# Designing a minibinder against an SCP2 sterol-binding domain-containing protein

The target was the SCP2 sterol-binding domain-containing protein.

Target sequence: MADSGTGGIGGASGAEGIAGLDFASVTPEEFAKIVKGLSGKEITEIAQDGELRARILAEVFARMERQFKPDVAGSLKALIRWKITGVEEVVYETEIAEGTCTVREGRSDAEPRVTLIMSDAEFLKLVSGNASPVTMFMMRKVKIAGDVALASGLTRYFDIPKA
Starting design, an 83-residue minibinder: SKIEKIRQKLEFLKFNYEELTDEDITKEEIEEIKENFYEFVREMKEELEEVGEGEDPEEVYEEMKKIVRLYERFFREKLEKFQ

Computed backbone of the complex, before any changes:
Amino acid sequence: MADSGTGGIGGASGAEGIAGLDFASVTPEEFAKIVKGLSGKEITEIAQDGELRARILAEVFARMERQFKPDVAGSLKALIRWKITGVEEVVYETEIAEGTCTVREGRSDAEPRVTLIMSDAEFLKLVSGNASPVTMFMMRKVKIAGDVALASGLTRYFDIPKA
Amino acid sequence: SKIEKIRQKLEFLKFNYEELTDEDITKEEIEEIKENFYEFVREMKEELEEVGEGEDPEEVYEEMKKIVRLYERFFREKLEKFQ
């Protein structure tokens, strides 16, 4: 049987490609290419569908956990709060400690070492490697509250391809 | 403390300066970064004015001036390339 799986971006649309993506098996380079093919209009379409948006965010954060580099992190201890803005704010937390990274949806009672605030589009670009982190910070596409030094180096702790 | 938070912001700007020199950046992006940079500087100056008599902001202020000179040279050199 032919499996049509994740199709290409049919005509000008890539929303179906990311909606059907197997986030557990896709390589960082493949993920980067898929996100690169998404227009702002396509990301907006994804964000309008609350169930799809929630699934994609959950999968991307779970992917981040799998891409964590314990050897780079060393003895780092940090609770990072992510506020993904859009139609509704979605909160995730990543906790890095003792060479592990765990991700959970929601806001805990703990005080985060840093809070990062960005749109759905900027989040996808950042974690896929399709935007320069330094340019995003300098263009104020990401708002940082707390430990800015930690924020500036954060993505190096994850297997994210350089564009 | 406020002094330490400002010092962290300066370290952030210094790190970003090094990374920016290696980026392909459009003229429009450089102009937006320049505007935002001066907003960062204005905000830090306001925070330094709030530092009380028990803290000495002079070293941080001198570091800020050095970073401003670095960014101004960067903006000048990058924008001249588009002439």

Every structure and every shift in binding described here was computed, and none was confirmed by measurement.

1. The first design carried two substitutions, F40H on the binder's helix 2 and Y71S on its helix 3. It scored far below the starting design, which stayed as the current lead. In the lead, F40 lay against the target's M138 and R140, and Y71 also touched M138. With H40 and S71 in place, the model gave no trustworthy placement on the target, so the new contacts cannot be read. Both changes swapped a large aromatic ring for something smaller and more polar, which may suit a methionine surface less well, but the two effects cannot be separated.

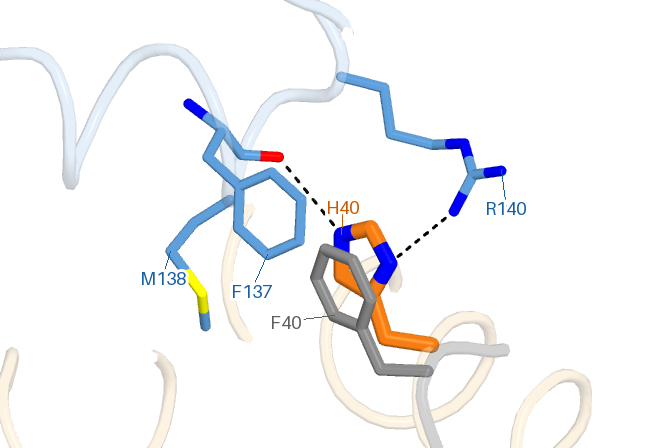
Close-up of F40H with the target's F137, M138 and R140; the old side chain is gray, the new one orange and the target's residues blue. In every panel, a dashed line is a polar contact in that particular model; the text follows the consensus of the predictions, so the two can differ.

2. The next design combined F12A, on helix 1 of the binder, with E23M, in the loop that follows. It outperformed the starting design in silico, so both substitutions were carried forward. F12 had rested on the target's F137, I144 and V148; the much smaller A12 touched V148 and A149 instead. E23 had hydrogen-bonded to the target's S132 and touched V134, whereas M23 met T135. On paper this looks like a loss of contact, so the contacts do not explain the gain, nor do they show which substitution mattered.

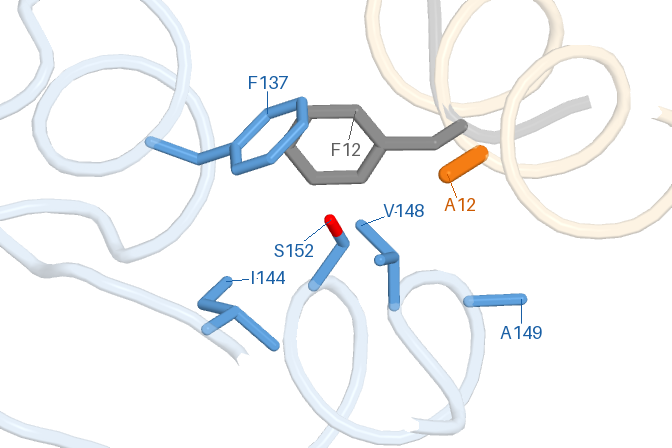
Close-up of F12A with the target's F137, I144, V148, A149 and S152.

3. Q8E on the binder's helix 1 and E32M on its helix 2 came next. Predicted affinity was lower than for the current lead, which was kept. Q8 had made only marginal contact with the target's G146, D147 and A149, and E8 made none that lasted. M32 still met the target's M139, just as E32 had, and the side chain of the binder's N36 gained a hydrogen bond to the backbone of M139. Nothing in these contacts accounts clearly for the drop.

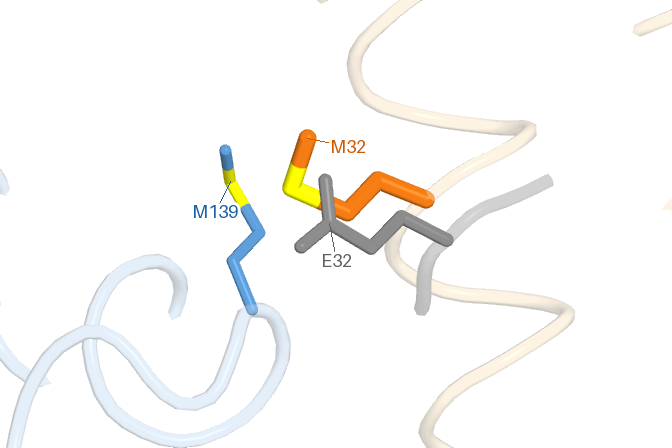
Close-up of E32M with the target's M139.

4. The following design paired E19D on helix 1 with E32Q on helix 2, both in the binder. The pair was predicted to destabilize the complex strongly, and the lead did not change. E19 had been in contact with the target's V134, and E32 with M139. The variant had no reliable predicted pose, so its contacts are unknown. Both substitutions look mild: aspartate keeps the charge but is shorter, while glutamine keeps the size but loses the charge. Which one did the damage cannot be told.

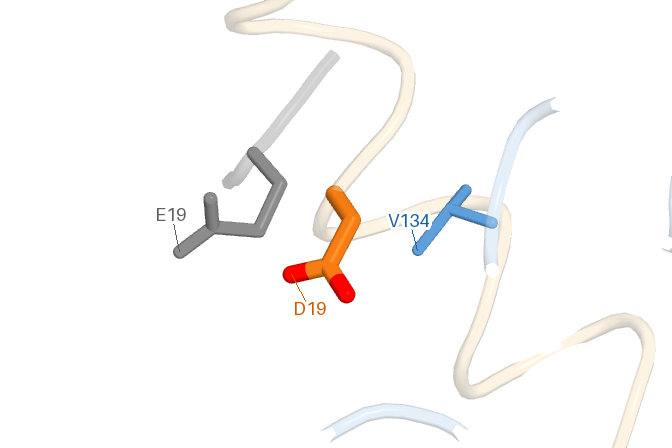
Close-up of E19D with the target's V134.

5. L13I on the binder's helix 1 was then tried with E43Q on helix 2. The design scored far below the current lead and was dropped. L13 had sat against the target's M138, and E43 had formed a salt bridge with the target's R140. Again no dependable pose emerged. Glutamine is neutral and cannot form that salt bridge, which is one likely contributor, though the part played by L13I remains open.

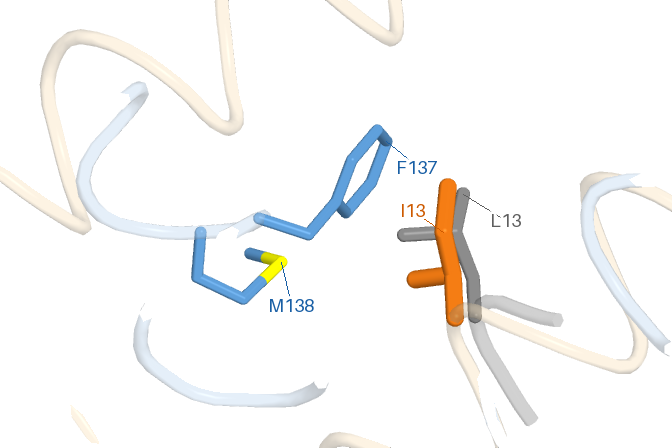
Close-up of L13I with the target's F137 and M138.

6. This design brought together N16F on helix 1 and I33Y on helix 2 of the binder. It was computed to be strongly favorable, and it became the current lead with both substitutions. N16 had touched the target's V134 and M138 and hydrogen-bonded to S152. F16 reached P133, V134, F137, I144, V148 and S152. Y33 kept the contacts of I33 with M138 and M139 and added a hydrogen bond to T135. Elsewhere, the binder's E19 now hydrogen-bonded to S152, and L13 moved from M138 to F137. A plausible reason is that an apolar ring suits this largely hydrophobic patch better than a polar asparagine, but Y33 may share the credit.

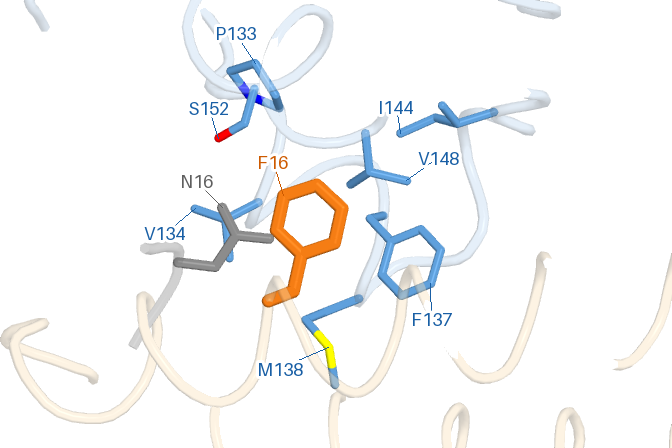
Close-up of N16F with the target's P133, V134, F137, M138, I144, V148 and S152.

7. Q8E and E32M were tried together again, now on the new lead. The pair underperformed it by a wide margin in silico, and neither substitution was kept. Q8 had been only at the edge of the interface, near the target's A145 and G146, while E32 touched M139. This time the variant could not be placed on the target with any confidence. The contacts therefore offer no explanation, beyond showing that the pair fared poorly on two different backgrounds.

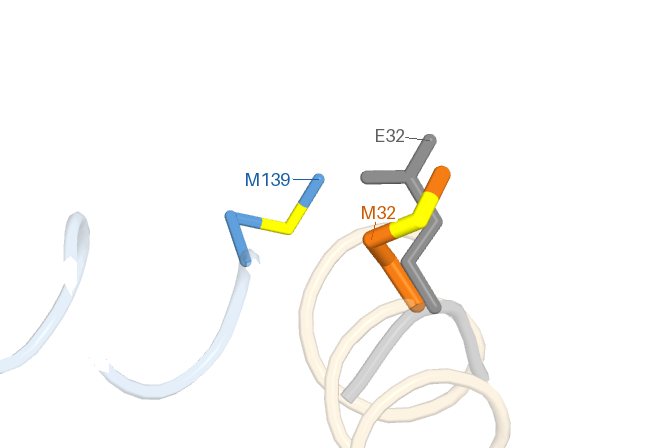
Close-up of E32M, with the variant laid onto the earlier design's pose, and the target's M139.

8. E19N on the binder's helix 1 was joined with N36W on its helix 2. Predicted affinity was much lower, and the lead stood. E19 had been hydrogen-bonded to the target's S152. The side chain of N36 had hydrogen-bonded to the backbone of M138 while also touching M139 and R140. No convincing pose was found for the variant. Tryptophan is far bulkier than asparagine, so crowding at position 36 is possible, but E19N could equally be responsible.

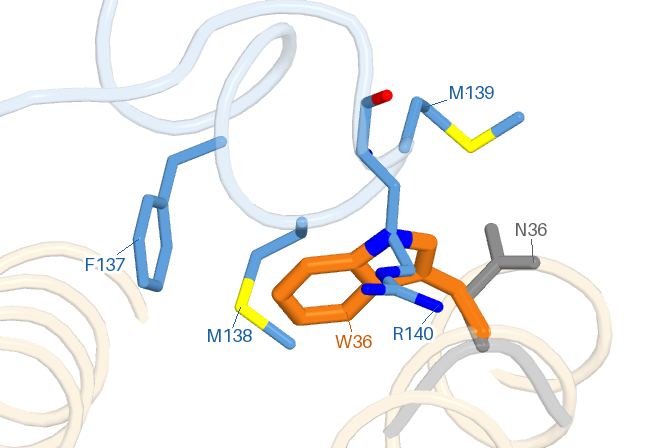
Close-up of N36W, with the variant laid onto the earlier design's pose, and the target's F137, M138, M139 and R140.

9. Next came F15V on helix 1 and N36V on helix 2 of the binder. Together they were computed to be strongly unfavorable, and the lead was retained. F15 had covered the target's V148, A149 and S152; V15 held on to S152 alone. V36 touched F137, M138 and R140 but lost both the hydrogen bond to the backbone of M138 and the contact with M139. The binder's E19 also lost its hydrogen bond to S152. Valine is smaller than phenylalanine and cannot hydrogen-bond through its side chain as asparagine does, so both changes probably cost something.

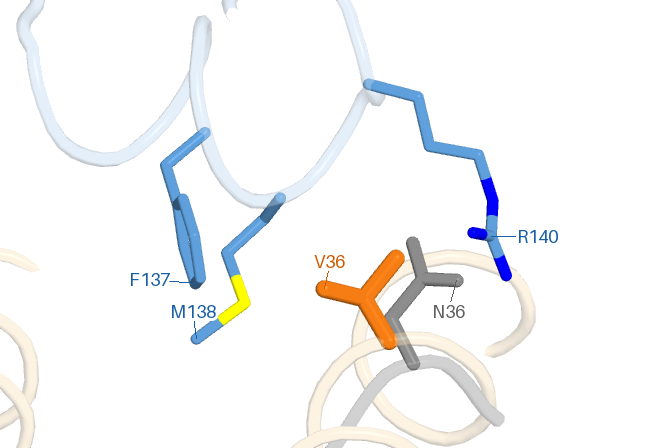
Close-up of N36V, with the old binder laid onto the new pose, and the target's F137, M138 and R140.

10. E32I and E39R, both on the binder's helix 2, made up this design. It scored far below the current lead and went no further. I32 still touched the target's M139. E39, however, had formed a salt bridge with the target's R140, and R39 placed a second positive charge beside it. That repulsion is a likely reason for the loss. The binder's F15 and F16 also gave up contacts with V148, and F16 lost I144 as well.

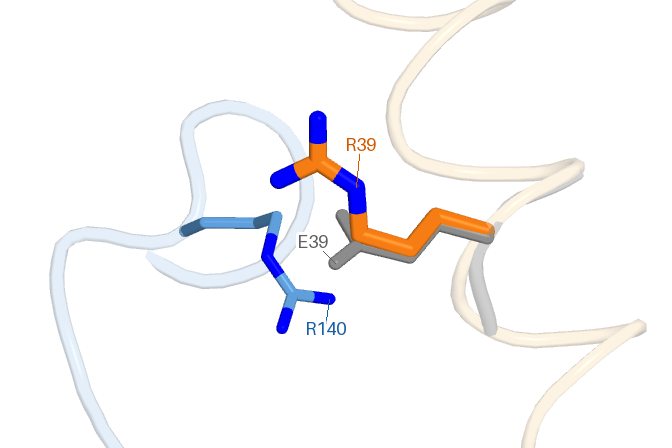
Close-up of E39R, with the old binder laid onto the new pose, and the target's R140.

11. Two substitutions on the binder's helix 1, A12L and F15K, were tested together. They were predicted to destabilize the complex markedly, and the lead remained. L12 kept the contacts of A12 with the target's F137 and V148 and added S152. K15 left V148, A149 and S152 and lay against V134 instead. The binder shifted on the target, and F16 lost P133 and F137. Trading an apolar ring for a charged lysine probably weakened this hydrophobic region, though the bulkier L12 may also have played a part.

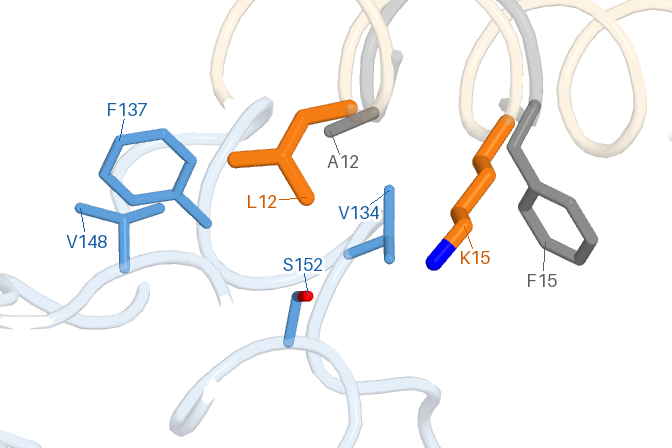
Close-up of A12L and F15K, with the old binder laid onto the new pose, and the target's V134, F137, V148 and S152.

12. E19N returned, this time beside F40W on the binder's helix 2. The design underperformed the current lead heavily in silico, and neither substitution was adopted. N19 touched the target's V134 but no longer hydrogen-bonded to S152. W40 kept F137 and exchanged R140 for M138. The binder's A12 and L13 both lost F137, and F15 lost V148. The missing hydrogen bond may be part of the cause, but W40 changed at the same time.

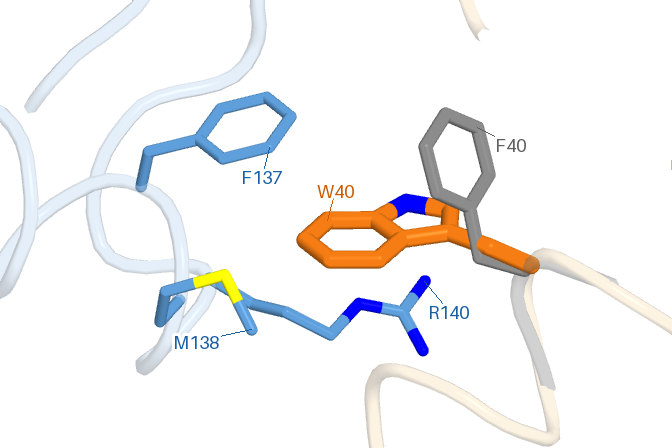
Close-up of F40W, with the old binder laid onto the new pose, and the target's F137, M138 and R140.

13. Q8S and F16W, both on helix 1 of the binder, followed. Predicted affinity was far lower, so the lead was unchanged. S8 actually gained hydrogen bonds to the target's D147, V148 and A149, and W16 kept every contact of F16 except P133. Meanwhile A12 lost F137, and F15 lost V148 and A149. The larger tryptophan may have disturbed its neighbors, but the contacts alone do not settle it.

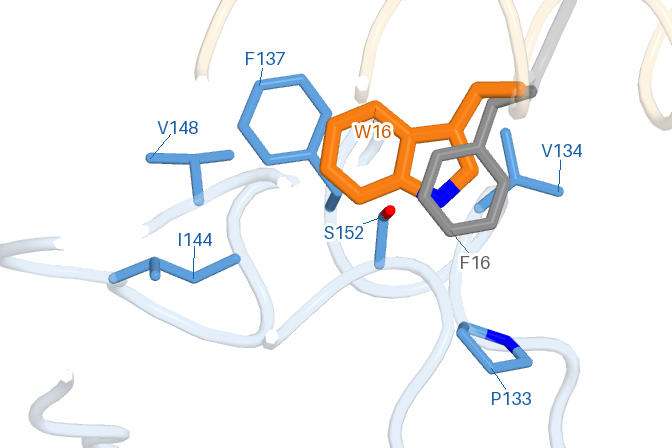
Close-up of F16W, with the old binder laid onto the new pose, and the target's P133, V134, F137, I144, V148 and S152.

14. This design held L13E on the binder's helix 1 and E32W on its helix 2. It was computed to be strongly unfavorable and was set aside. L13 had rested on the target's F137, and E32 on M139. The model could not settle on a pose for the variant. A charged glutamate is a poor match for a phenylalanine, which probably hurt, although E32W cannot be excluded as a cause.

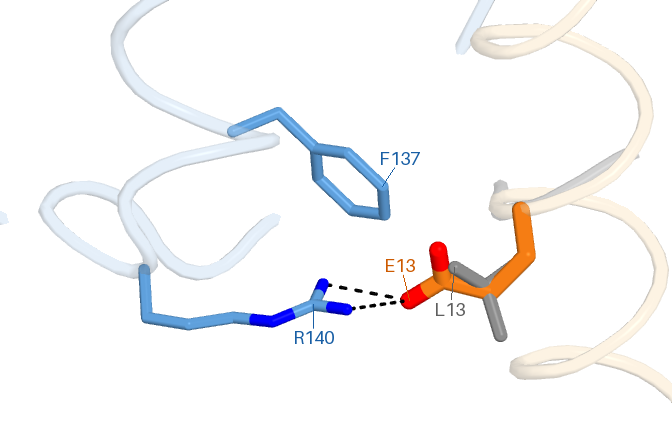
Close-up of L13E with the target's F137 and R140.

15. Q8E appeared once more, now with L13Y, both on the binder's helix 1. The design scored above the current lead and replaced it, carrying both substitutions forward. E8 stayed at the margin, close to the target's A145. Y13 kept the contact with F137 and added M138, while the binder's F40 lost its contact with F137. The larger aromatic side chain, able to meet both residues, is the likelier source of the gain, but Q8E was not tested apart from it.

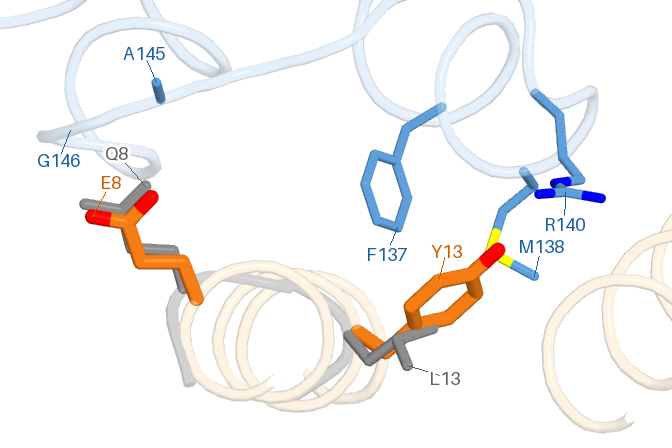
Close-up of L13Y and Q8E with the target's F137, M138, R140, A145 and G146.

16. I6V and L20G, again on helix 1 of the binder, were then combined. They were predicted to destabilize the complex severely, and the lead was kept. Position 6 had no lasting contact with the target before or after. L20 had lain against the target's V134 and M138, and G20 scarcely reached either. Glycine has no side chain to cover that apolar surface, which probably explains much of the loss. Y13 also lost M138, and E19 its hydrogen bond to S152.

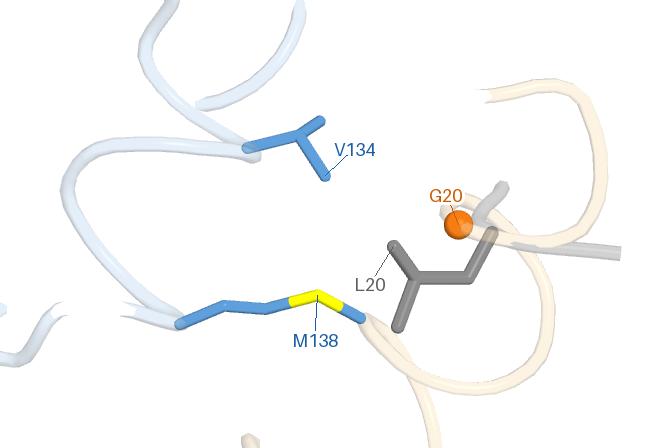
Close-up of L20G with the target's V134 and M138.

17. Y13L and F16V, on the same binder helix, were tried as a pair. The design fell far below the current lead in silico, and Y13 and F16 stayed. L13 kept the target's F137 but lost M138. V16 touched only F137 and M138, giving up P133, V134, I144, V148 and S152. Two aromatic side chains had become smaller aliphatic ones, and the lost coverage is a reasonable explanation, shared between them.

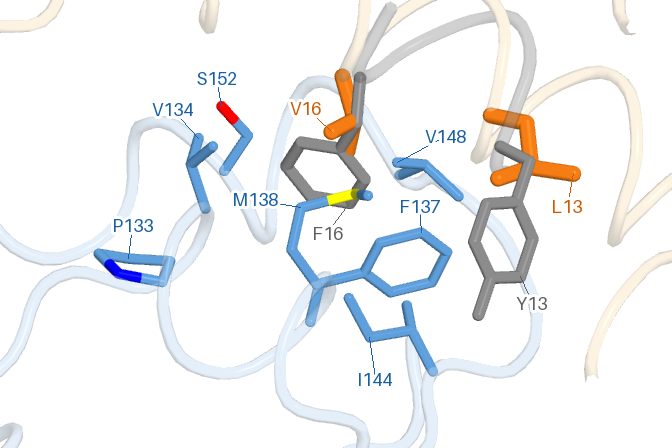
Close-up of F16V and Y13L with the target's P133, V134, F137, M138, I144, V148 and S152.

18. E32P and N36L, both on helix 2 of the binder, formed the next design. Predicted affinity was lower, though the drop was less drastic than in many designs above, and neither substitution was kept. P32 still touched the target's M139, and L36 still touched M139 and R140, exactly as the residues they replaced had done. The contacts therefore do not explain the result.

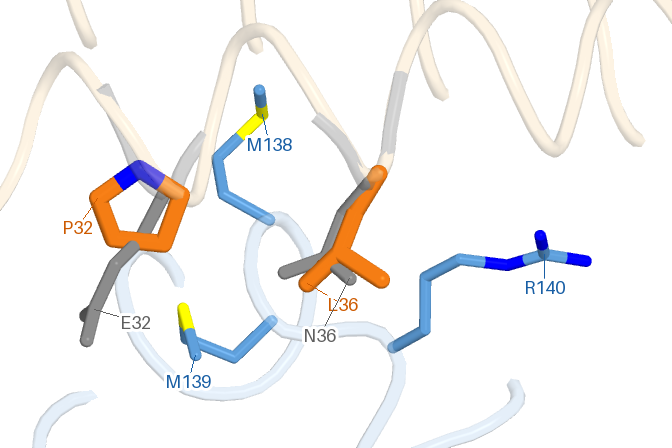
Close-up of N36L and E32P with the target's M138, M139 and R140.

The design from paragraph 15 thus finished as the overall lead, computed to be far more favorable than the starting design. It carries Q8E, F12A, L13Y, N16F, E23M and I33Y.

Final design: SKIEKIREKLEAYKFFYEELTDMDITKEEIEEYKENFYEFVREMKEELEEVGEGEDPEEVYEEMKKIVRLYERFFREKLEKFQ

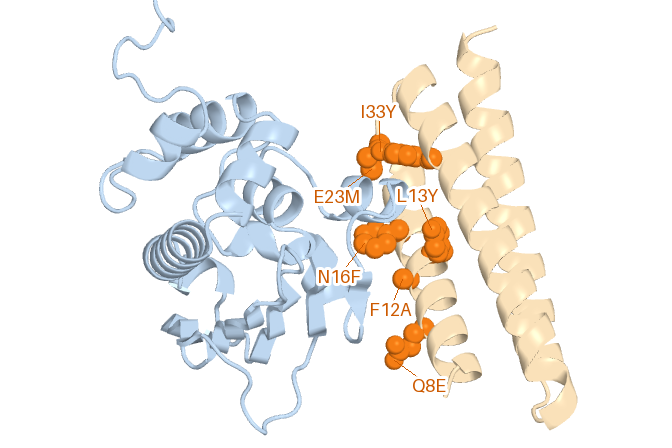
The whole final complex, with the target pale blue, the binder pale orange, and the side chains that differ from the start as orange spheres.

What does this target want from a binder? The predictions favor an apolar, largely aromatic face on helix 1, set against the target's V134, F137, M138, I144 and V148. Phenylalanine at position 16 is its broadest contact; tryptophan and valine there both came with large losses. Position 13 favors tyrosine, position 15 phenylalanine and position 20 leucine, while position 12 seems to prefer a small alanine.

Around that face, polar and charged groups matter. E19 can hydrogen-bond to the target's S152, and neither aspartate nor asparagine replaced it successfully. On helix 2, the predictions favor acids at positions 39 and 43 near the target's R140, and adding positive charge there is best avoided. Y33 offers both a broad contact and a hydrogen bond to T135. N36 lost out to tryptophan, valine and leucine, and F40 to histidine and tryptophan. E32 is more puzzling: every replacement accompanied a loss, even when contact with M139 survived.

All of this keeps its doubt, because substitutions always came in pairs and none was isolated. The safest reading of the predictions is to keep the aromatic face, keep the acids near R140, and change one position at a time.